Reading a nanobody's interface with a DUF402 protein

A proline, its side chain looped back onto its own backbone, sits among the strands of our target, a bacterial DUF402 domain-containing protein. Around it lies a mixed surface of valines, small residues and charged side chains, and our binder is a nanobody set against that surface.

The target sequence: MTHPIATAADWKNAPLPARHVALKLDFWLDAVDSACVRRGLIPLEMEDKWFLYCAGNTLYLHRSWTGLCIARVHFVPDGEGLRAVSAEVNRDPEQYAGTDDAADVALIEGMVRGLGASQQYRAARLAREHGWLTITPPE

The starting nanobody: QVQLVESGGGLVQPGRSLRLSCAASGYTISNSLSAWYRQAPGKQRELVASIFGSSITYYADSVKGRFTISRDNGKNTVYLQMNSLKPEDTAVYYCNVNSDEYWGQGTQVTVSS

Computed backbone of the complex, before any changes:
Amino acid sequence: MTHPIATAADWKNAPLPARHVALKLDFWLDAVDSACVRRGLIPLEMEDKWFLYCAGNTLYLHRSWTGLCIARVHFVPDGEGLRAVSAEVNRDPEQYAGTDDAADVALIEGMVRGLGASQQYRAARLAREHGWLTITPPE
Amino acid sequence: QVQLVESGGGLVQPGRSLRLSCAASGYTISNSLSAWYRQAPGKQRELVASIFGSSITYYADSVKGRFTISRDNGKNTVYLQMNSLKPEDTAVYYCNVNSDEYWGQGTQVTVSS
């Protein structure tokens, strides 16, 4: 079982507040990682802290408990993949404690590049919940 | 109805400059991502430059230092200033705004050797 494709309807999600900053990004994702961006991430248990979904070429990053939008990450098609070119990051201290632009850039790239592993972990949990399943089709 | 009108292409000698314009109507570009792509004959369309906000820009390595993307929010227009043009810059240049896939029809740039 693969991780389902996340949409805005799958979890609570608040809009990005007026108090935000725009940050430059510059990293490239191949076709495989770009597909992970389009799939997003849906919380399955209380320890899952993030809800991510992609609409158009924008990835929205939400805290799962509150639905607060921490960032919007903007991509452009570039070759067979996607290039992250900018992000808008929450700067409302009532919603998000981060104030360090470089730390936010690193957090975003790390989360985006880690999407595949996070999706595989959740897919394995779903497979165990529905009984003994293999990742590959049985012969 | 969203329309993008590209202009400023033409035939120029190597080393010369051109300024491309993309005038948008029916869509306000100031809060969105704008980009220029180019496509040479027989090649895939490639990203040339993008701009978000007033100053968040990206440039392909092949044009970095020679091309400048900018915009005028009062005219709702995106620009590409192309300096030190080379024969390998010959292509149809396309304006793209917002990831809704709004595209211009393209403007030809030809740099003769």

Every structure and binding verdict here comes from computation, not measurement. Numbering runs sequentially along each chain, with no antibody scheme.

At the outset, the nanobody's framework Tyr37 hydrogen-bonds to the backbone of that proline, target Pro77, and its Leu47 lies against target Val76 and Asp78. CDR2 spreads across the neighbouring strands, with CDR1 and CDR3 also making contact. Each trial mutates the binder and is compared with the baseline, the best design so far.

Which direction does binding move with Phe52Thr + Thr57Glu? In CDR2, Phe52 rests on target Ala22, His74, Ser86 and Glu88, while Thr57 makes a backbone hydrogen bond to target Lys24. Predicted binding moves upward, and both mutations enter the baseline. Thr52 only grazes target Val85 and Ser86, and Glu57 keeps the backbone bond. Binder Ser54 gains a hydrogen bond to Glu88 and Ile56 reaches Ser86, though Leu33 loses Val85. Removing the ring may let the loop settle, but neither mutation can claim the gain alone.

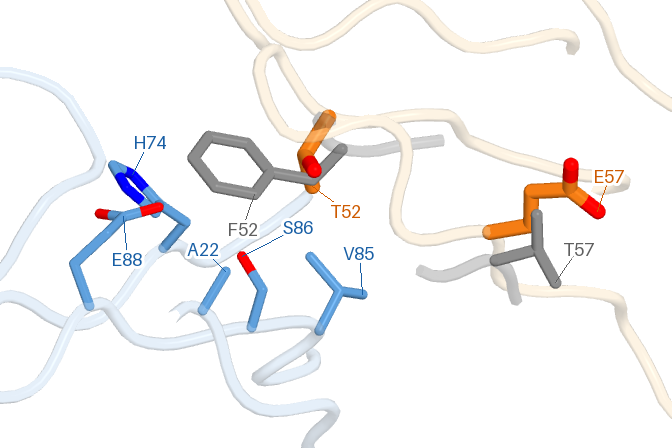
Phe52Thr + Thr57Glu near target Ala22, His74, Val85, Ser86 and Glu88, with old side chains gray, new ones orange and target residues blue. The close-ups each come from a single predicted structure, whose polar contacts are dashed; the text goes by what most predictions agree on, which may be fewer bonds.

Imagine a version that differs only by Ser50Gly + Ser54Leu. Ser50 brushes target Val76 and Val85, and Ser54 has that bond to Glu88. How would affinity compare? It is predicted to be far lower, with no reliable pose. Leucine cannot hydrogen-bond to the carboxylate, and glycine may loosen the start of CDR2.

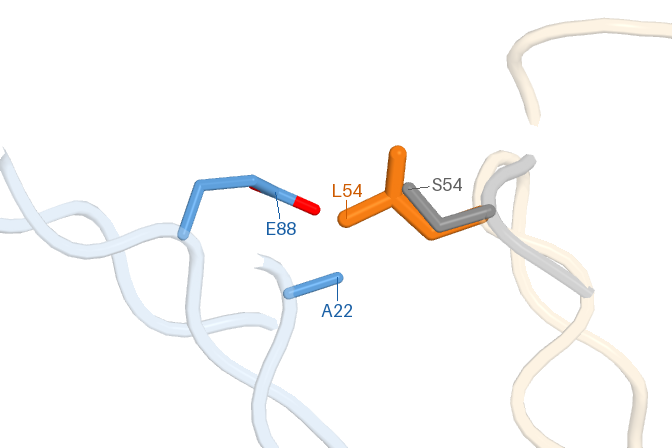
Ser54Leu laid onto the baseline pose, beside target Ala22 and Glu88.

Would Ile56Pro + Tyr58Gly be preferred? Ile56 touches target Ala22, Lys24 and Ser86; Tyr58 lies against Asp26, Arg83 and Val85 and hydrogen-bonds to Arg83. No, the baseline is predicted to bind much better, and the variant finds no convincing placement. Glycine discards both ring and hydroxyl, while proline probably constrains the loop.

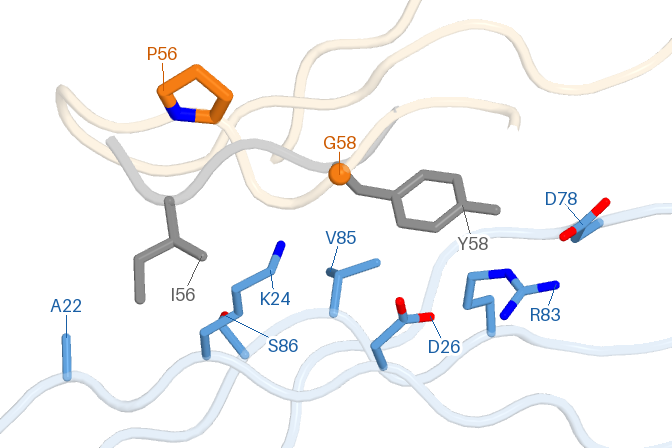
Ile56Pro + Tyr58Gly laid onto the baseline pose, near target Ala22, Lys24, Asp26 and Arg83.

What does Ser50Thr + Asp100Asn do to recognition? Ser50 skims the two target valines, and Asp100 in CDR3 skims target Asn57 and Pro77. Modelled recognition suffers badly, leaving the pose uncertain. One mutation adds a methyl group and the other removes a charge; such faint contacts do not explain so large a fall.

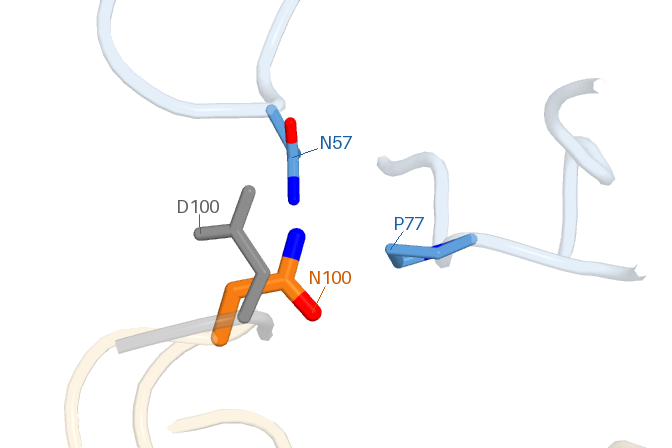
Asp100Asn beside target Asn57 and Pro77.

How does Ser50Arg + Ser54Lys affect the bound state, given Ser50's light touch on the valines and Ser54's bond to target Glu88? The computed complex is strongly destabilised, and no dependable pose emerges. Lysine might in principle pair with Glu88, but arginine brings bulk and charge to a nonpolar spot that may have room for neither.

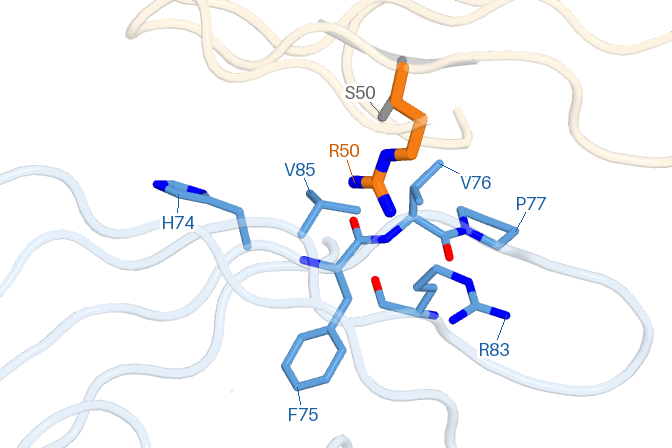
Ser50Arg laid onto the baseline pose, near target Val76, Arg83 and Val85.

Is Ile56Phe + Asn98Gly a stronger binder or a weaker one? Ile56 sits on target Ala22, Lys24 and Ser86, and Asn98 in CDR3 has no consistent partner. It is predicted to be stronger, and becomes the baseline. Phe56 keeps those contacts and adds target Leu23, while binder Thr52 settles onto Val85 and Ser86. Ser54's bond to Glu88 goes, as do Tyr58's contact with Val85 and Ser99's with target Asn57. A flat ring plausibly covers these strands better, although Gly98, still without a steady contact, could help through loop shape.

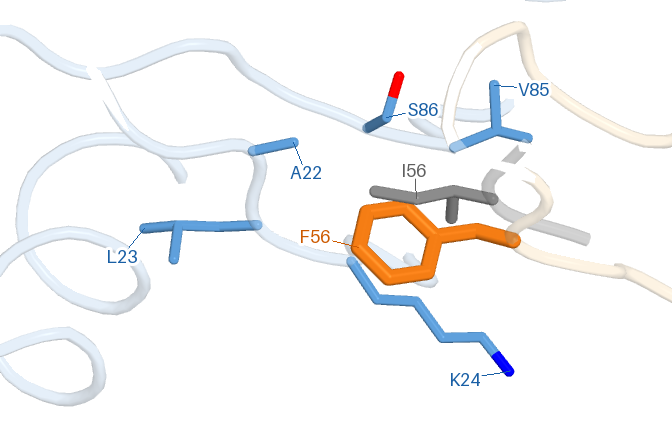
Ile56Phe against target Ala22, Leu23, Lys24 and Ser86.

Where does binding go with Phe56Leu + Asp100Gly? Phe56 covers target Ala22, Leu23, Lys24 and Ser86, and Asp100 now leans on Pro77. Predicted binding goes sharply downward, with no trustworthy pose. Leucine is hydrophobic but lacks the broad face, and glycine leaves no side chain for Pro77, so either loss could matter.

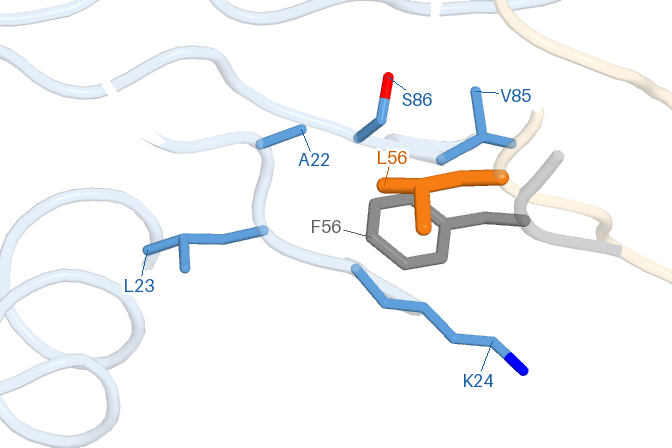
Phe56Leu near target Ala22, Leu23, Lys24 and Ser86.

Suppose we make Leu33Lys + Ser50Asn, where CDR1's Leu33 rests on target Val76 and Ser50 lightly meets Val76 and Val85. How would affinity compare? It is expected to be much lower, and the binder has no settled position. Both new side chains are polar, and burying them against valines would probably cost water contacts that nothing replaces.

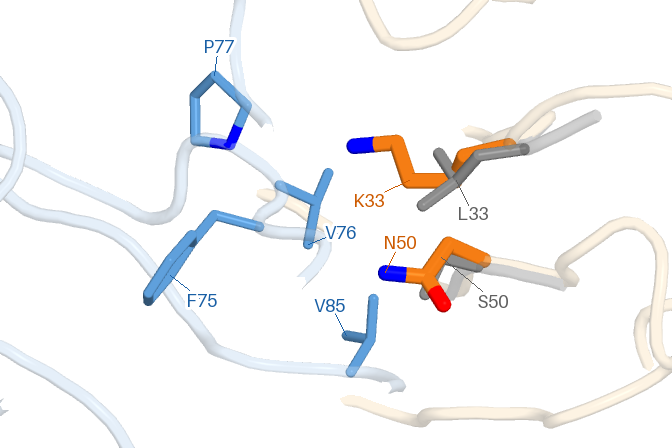
Leu33Lys + Ser50Asn laid onto the baseline pose, near target Val76 and Val85.

Would we choose Phe56Leu + Glu57Thr over the baseline? Phe56 spans target Ala22 to Lys24 and Ser86, and Glu57's backbone bonds to Lys24. No, the prediction strongly favors the baseline and cannot place the variant securely. Threonine made that same backbone bond in the starting design, so suspicion falls on losing the ring, though glutamate's charge near the lysine may also count.

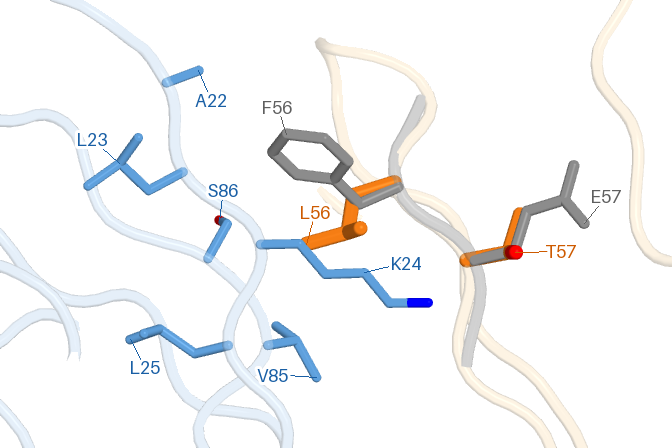
Phe56Leu + Glu57Thr laid onto the baseline pose, near target Ala22, Leu23 and Lys24.

How is recognition affected by Thr52Leu + Glu57Thr, with Thr52 lying on target Val85 and Ser86 and Glu57 bonded to Lys24? Predicted recognition deteriorates greatly, and no clear pose remains. Simple bulk is an incomplete explanation, since the starting design held phenylalanine at 52. The loop may now depend on threonine's shape, or on the glutamate that arrived with it.

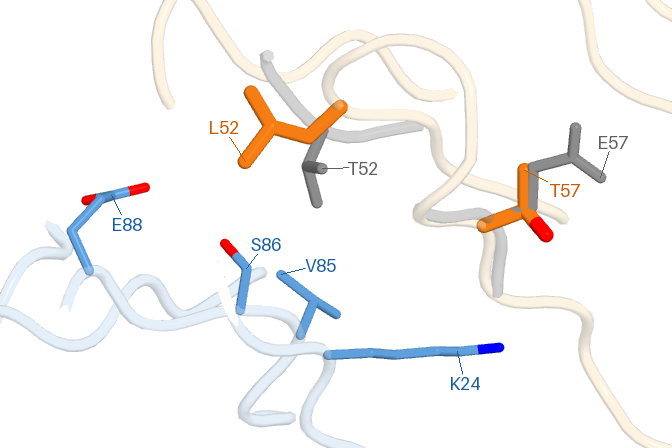
Thr52Leu + Glu57Thr laid onto the baseline pose, near target Lys24, Val85 and Ser86.

What happens to the bound state with Phe56Tyr + Tyr58Arg? Phe56 lies over target Ala22, Leu23, Lys24 and Ser86, while Tyr58 both rests on Arg83 and hydrogen-bonds to it. The modelled complex is heavily destabilised, without a credible pose. Arginine facing arginine probably repels, but the added hydroxyl at 56 cannot be cleared of blame.

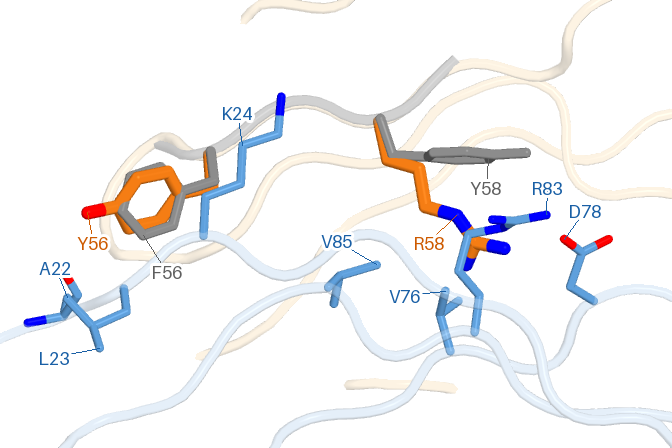
Phe56Tyr + Tyr58Arg laid onto the baseline pose, near target Ala22, Lys24 and Arg83.

Stronger or weaker with Leu33Ile + Ser54Asp? Leu33 touches target Val76, and Ser54 now only grazes Ala22 and Glu88. The prediction is far stronger, and this pair joins the baseline. Ile33 stays on Val76, and Asp54 rests on Ala22. Binder Ser99 gains a hydrogen bond to the backbone of target Phe75, while Leu47 loses Val76 and Thr52 loses Ser86. Notice that Asp54 sits close to Glu88, a like charge we would expect to hurt. A subtle reseating may outweigh it, but the contacts do not fully explain the gain or say which mutation supplies it.

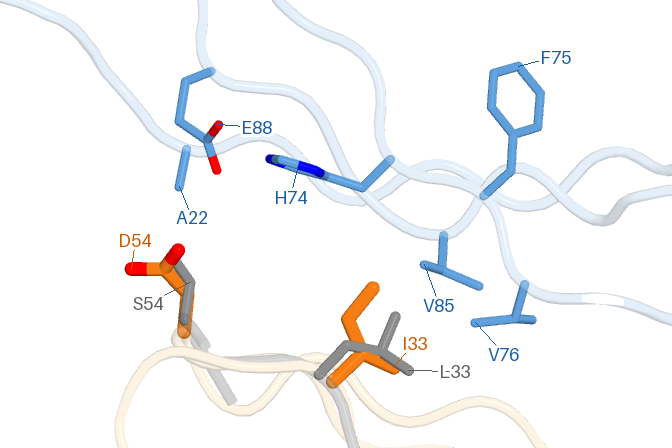
Leu33Ile + Ser54Asp near target Ala22, Phe75, Val76 and Glu88.

Which way does Ile33Met + Phe56Arg move binding, when Ile33 holds target Val76 and Phe56 covers Ala22, Leu23, Lys24 and Ser86? Steeply downward in the prediction, with no reliable pose. Both mutations exchange a fairly rigid side chain for a flexible one, and arginine also brings a positive charge toward Lys24, which probably adds to the cost.

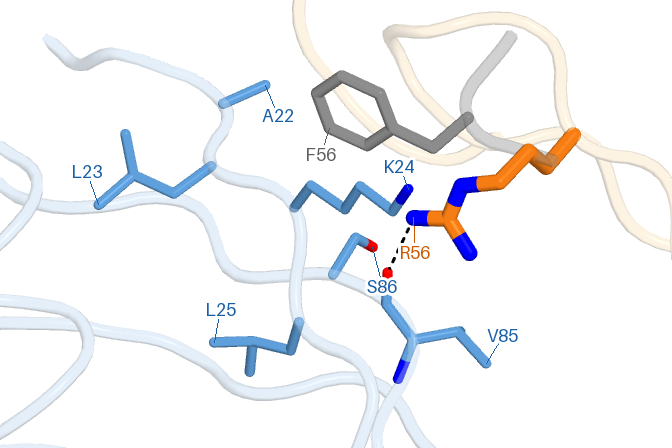
Phe56Arg near target Ala22, Leu23, Lys24 and Ser86.

Picture the baseline with Asp54Arg + Phe56Ile. Asp54 touches target Ala22 next to Glu88, and Phe56 covers the adjoining patch through Lys24. What of affinity? Computed affinity is far lower, and the placement is uncertain. Offering Glu88 an opposite charge does not rescue this pair. Arginine may be too long, and isoleucine, which served in earlier designs, did not reach Leu23 in the design that preceded Phe56.

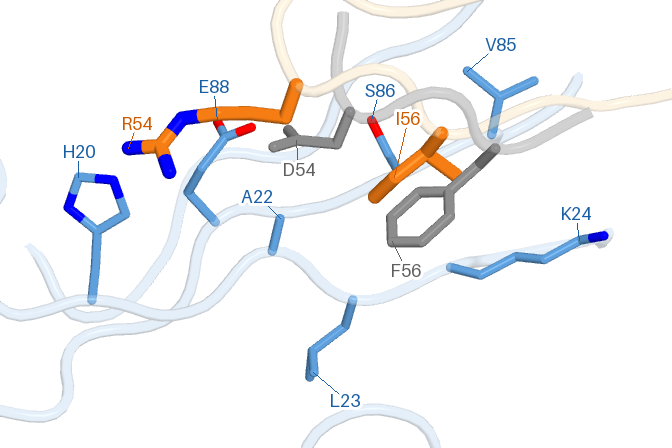
Asp54Arg + Phe56Ile near target Ala22, Leu23, Lys24 and Glu88.

Would Thr52Ser + Phe56Tyr engage the target better? Thr52 rests on target Val85, and Phe56 on Ala22, Leu23, Lys24 and Ser86. No, the baseline is predicted to bind far better. Ser52 leaves Val85 and merely brushes Ser86. Tyr56 keeps Ala22, Leu23 and Lys24 and hydrogen-bonds to Ala22's backbone, but loses Ser86; binder Ser99 also loses a backbone bond to target Asn57. The new hydrogen bond apparently cannot repay these losses.

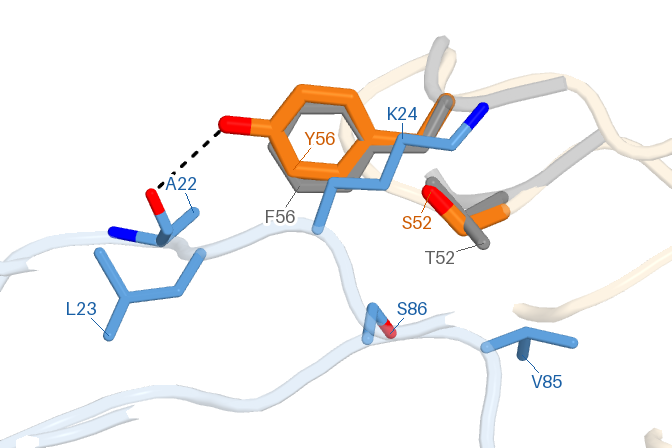
Thr52Ser + Phe56Tyr near target Ala22, Lys24, Val85 and Ser86.

What does Asp54Lys + Asp100Trp mean for recognition, with Asp54 on target Ala22 near Glu88 and Asp100 on Pro77? Predicted recognition suffers severely, and no convincing pose is found. Tryptophan often stacks well on proline, but may be too large here. Lysine again appears at 54 in a losing pair, and removing both negative charges could also matter.

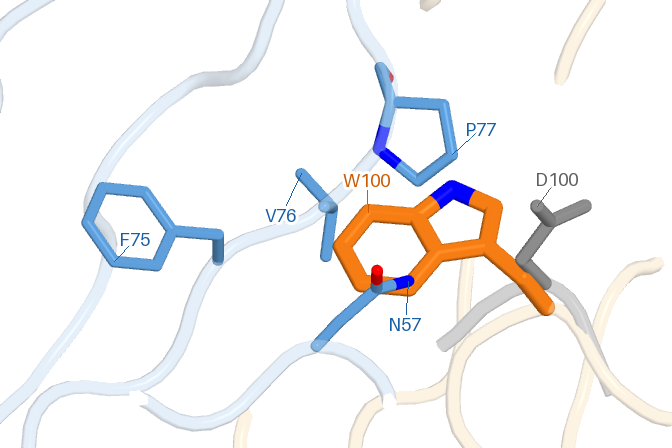
Asp100Trp laid onto the baseline pose, near target Asn57 and Pro77.

How does the bound state respond to Ser50Asp + Asp100Glu? Ser50 just reaches target Val85, and Asp100 lies against Pro77. It is greatly destabilised in the prediction, and the binder adopts a different pose. There Asp50 forms a salt bridge with target Arg128, while Glu100 forms one with Arg122, touches Ser118 and approaches the like-charged Asp48. A carboxylate beside Val85 may disfavor the original site, and salt bridges elsewhere do not make up for it.

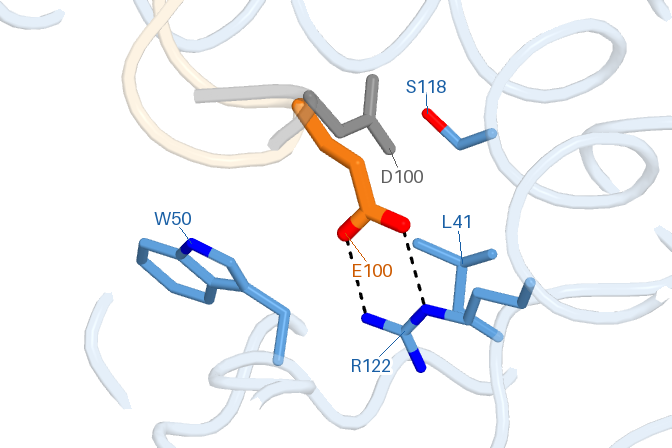
Asp100Glu with the old binder laid onto the new pose, near target Ser118 and Arg122.

Is Asp54Tyr + Phe56Tyr the stronger binder or the weaker? Asp54 meets target Ala22 beside Glu88, and Phe56 meets Ala22, Leu23, Lys24 and Ser86. It is predicted to be much weaker, with no dependable pose. Two tyrosines may crowd the loop near Ala22, though we cannot separate their effects.

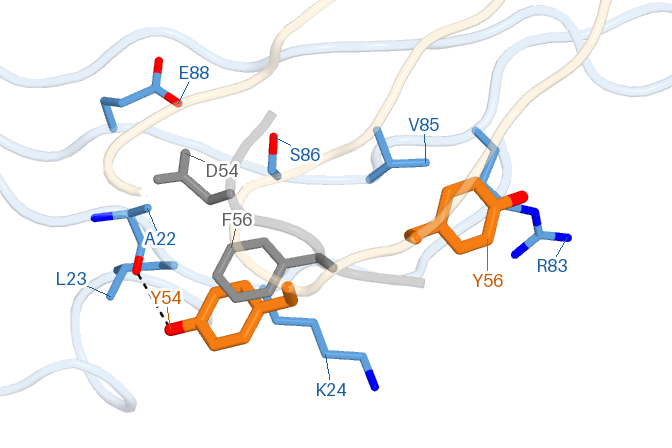
Asp54Tyr + Phe56Tyr near target Ala22, Lys24, Ser86 and Glu88.

The best design overall is therefore the one from the Leu33Ile + Ser54Asp trial, which also carries Phe52Thr, Ile56Phe, Thr57Glu and Asn98Gly. Its predicted binding is far better than the starting nanobody's, and its interface is modelled with confidence.

Its sequence: QVQLVESGGGLVQPGRSLRLSCAASGYTISNSISAWYRQAPGKQRELVASITGDSFEYYADSVKGRFTISRDNGKNTVYLQMNSLKPEDTAVYYCNVGSDEYWGQGTQVTVSS

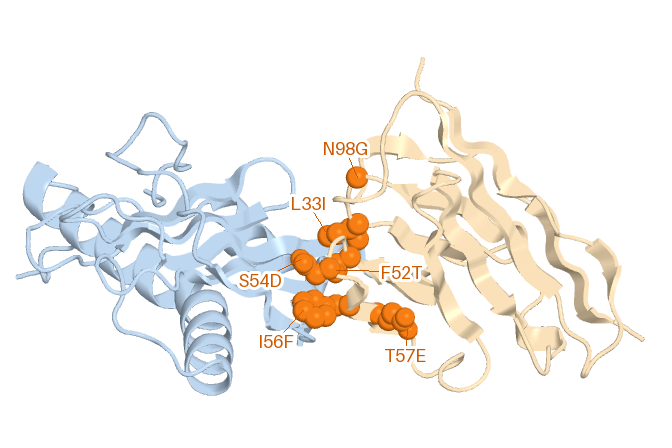
The whole final complex, with the target pale blue, the binder pale orange and side chains that differ from the start as orange spheres.

So what does this target want? Since mutations always came in pairs, each preference is an inference. The predictions favor close packing on its strands: a branched hydrophobe, Ile33, on target Val76; a compact Thr52 on Val85; and a plain aromatic ring, Phe56, over Ala22, Leu23, Lys24 and Ser86. Around these, they favor Tyr58 against target Asp26 and Arg83, Glu57 with its backbone bond to Lys24, and a short polar residue at 54, with aspartate in the best design despite nearby Glu88.

On the other side of the site, binder Tyr37 and Asp100 meet target Pro77, Leu47 meets Asp78, and Ser99 hydrogen-bonds to target Asn57 and the Phe75 backbone. Of these binder positions, only 100 was varied.

The predictions favor leaving Ser50 and Asp100 alone, since every pair that altered either fared far worse. They count against charges beside the target's valines, long or bulky side chains at 54, replacing the rings of Phe56 or Tyr58, and giving up snug packing for an extra hydrogen bond or salt bridge.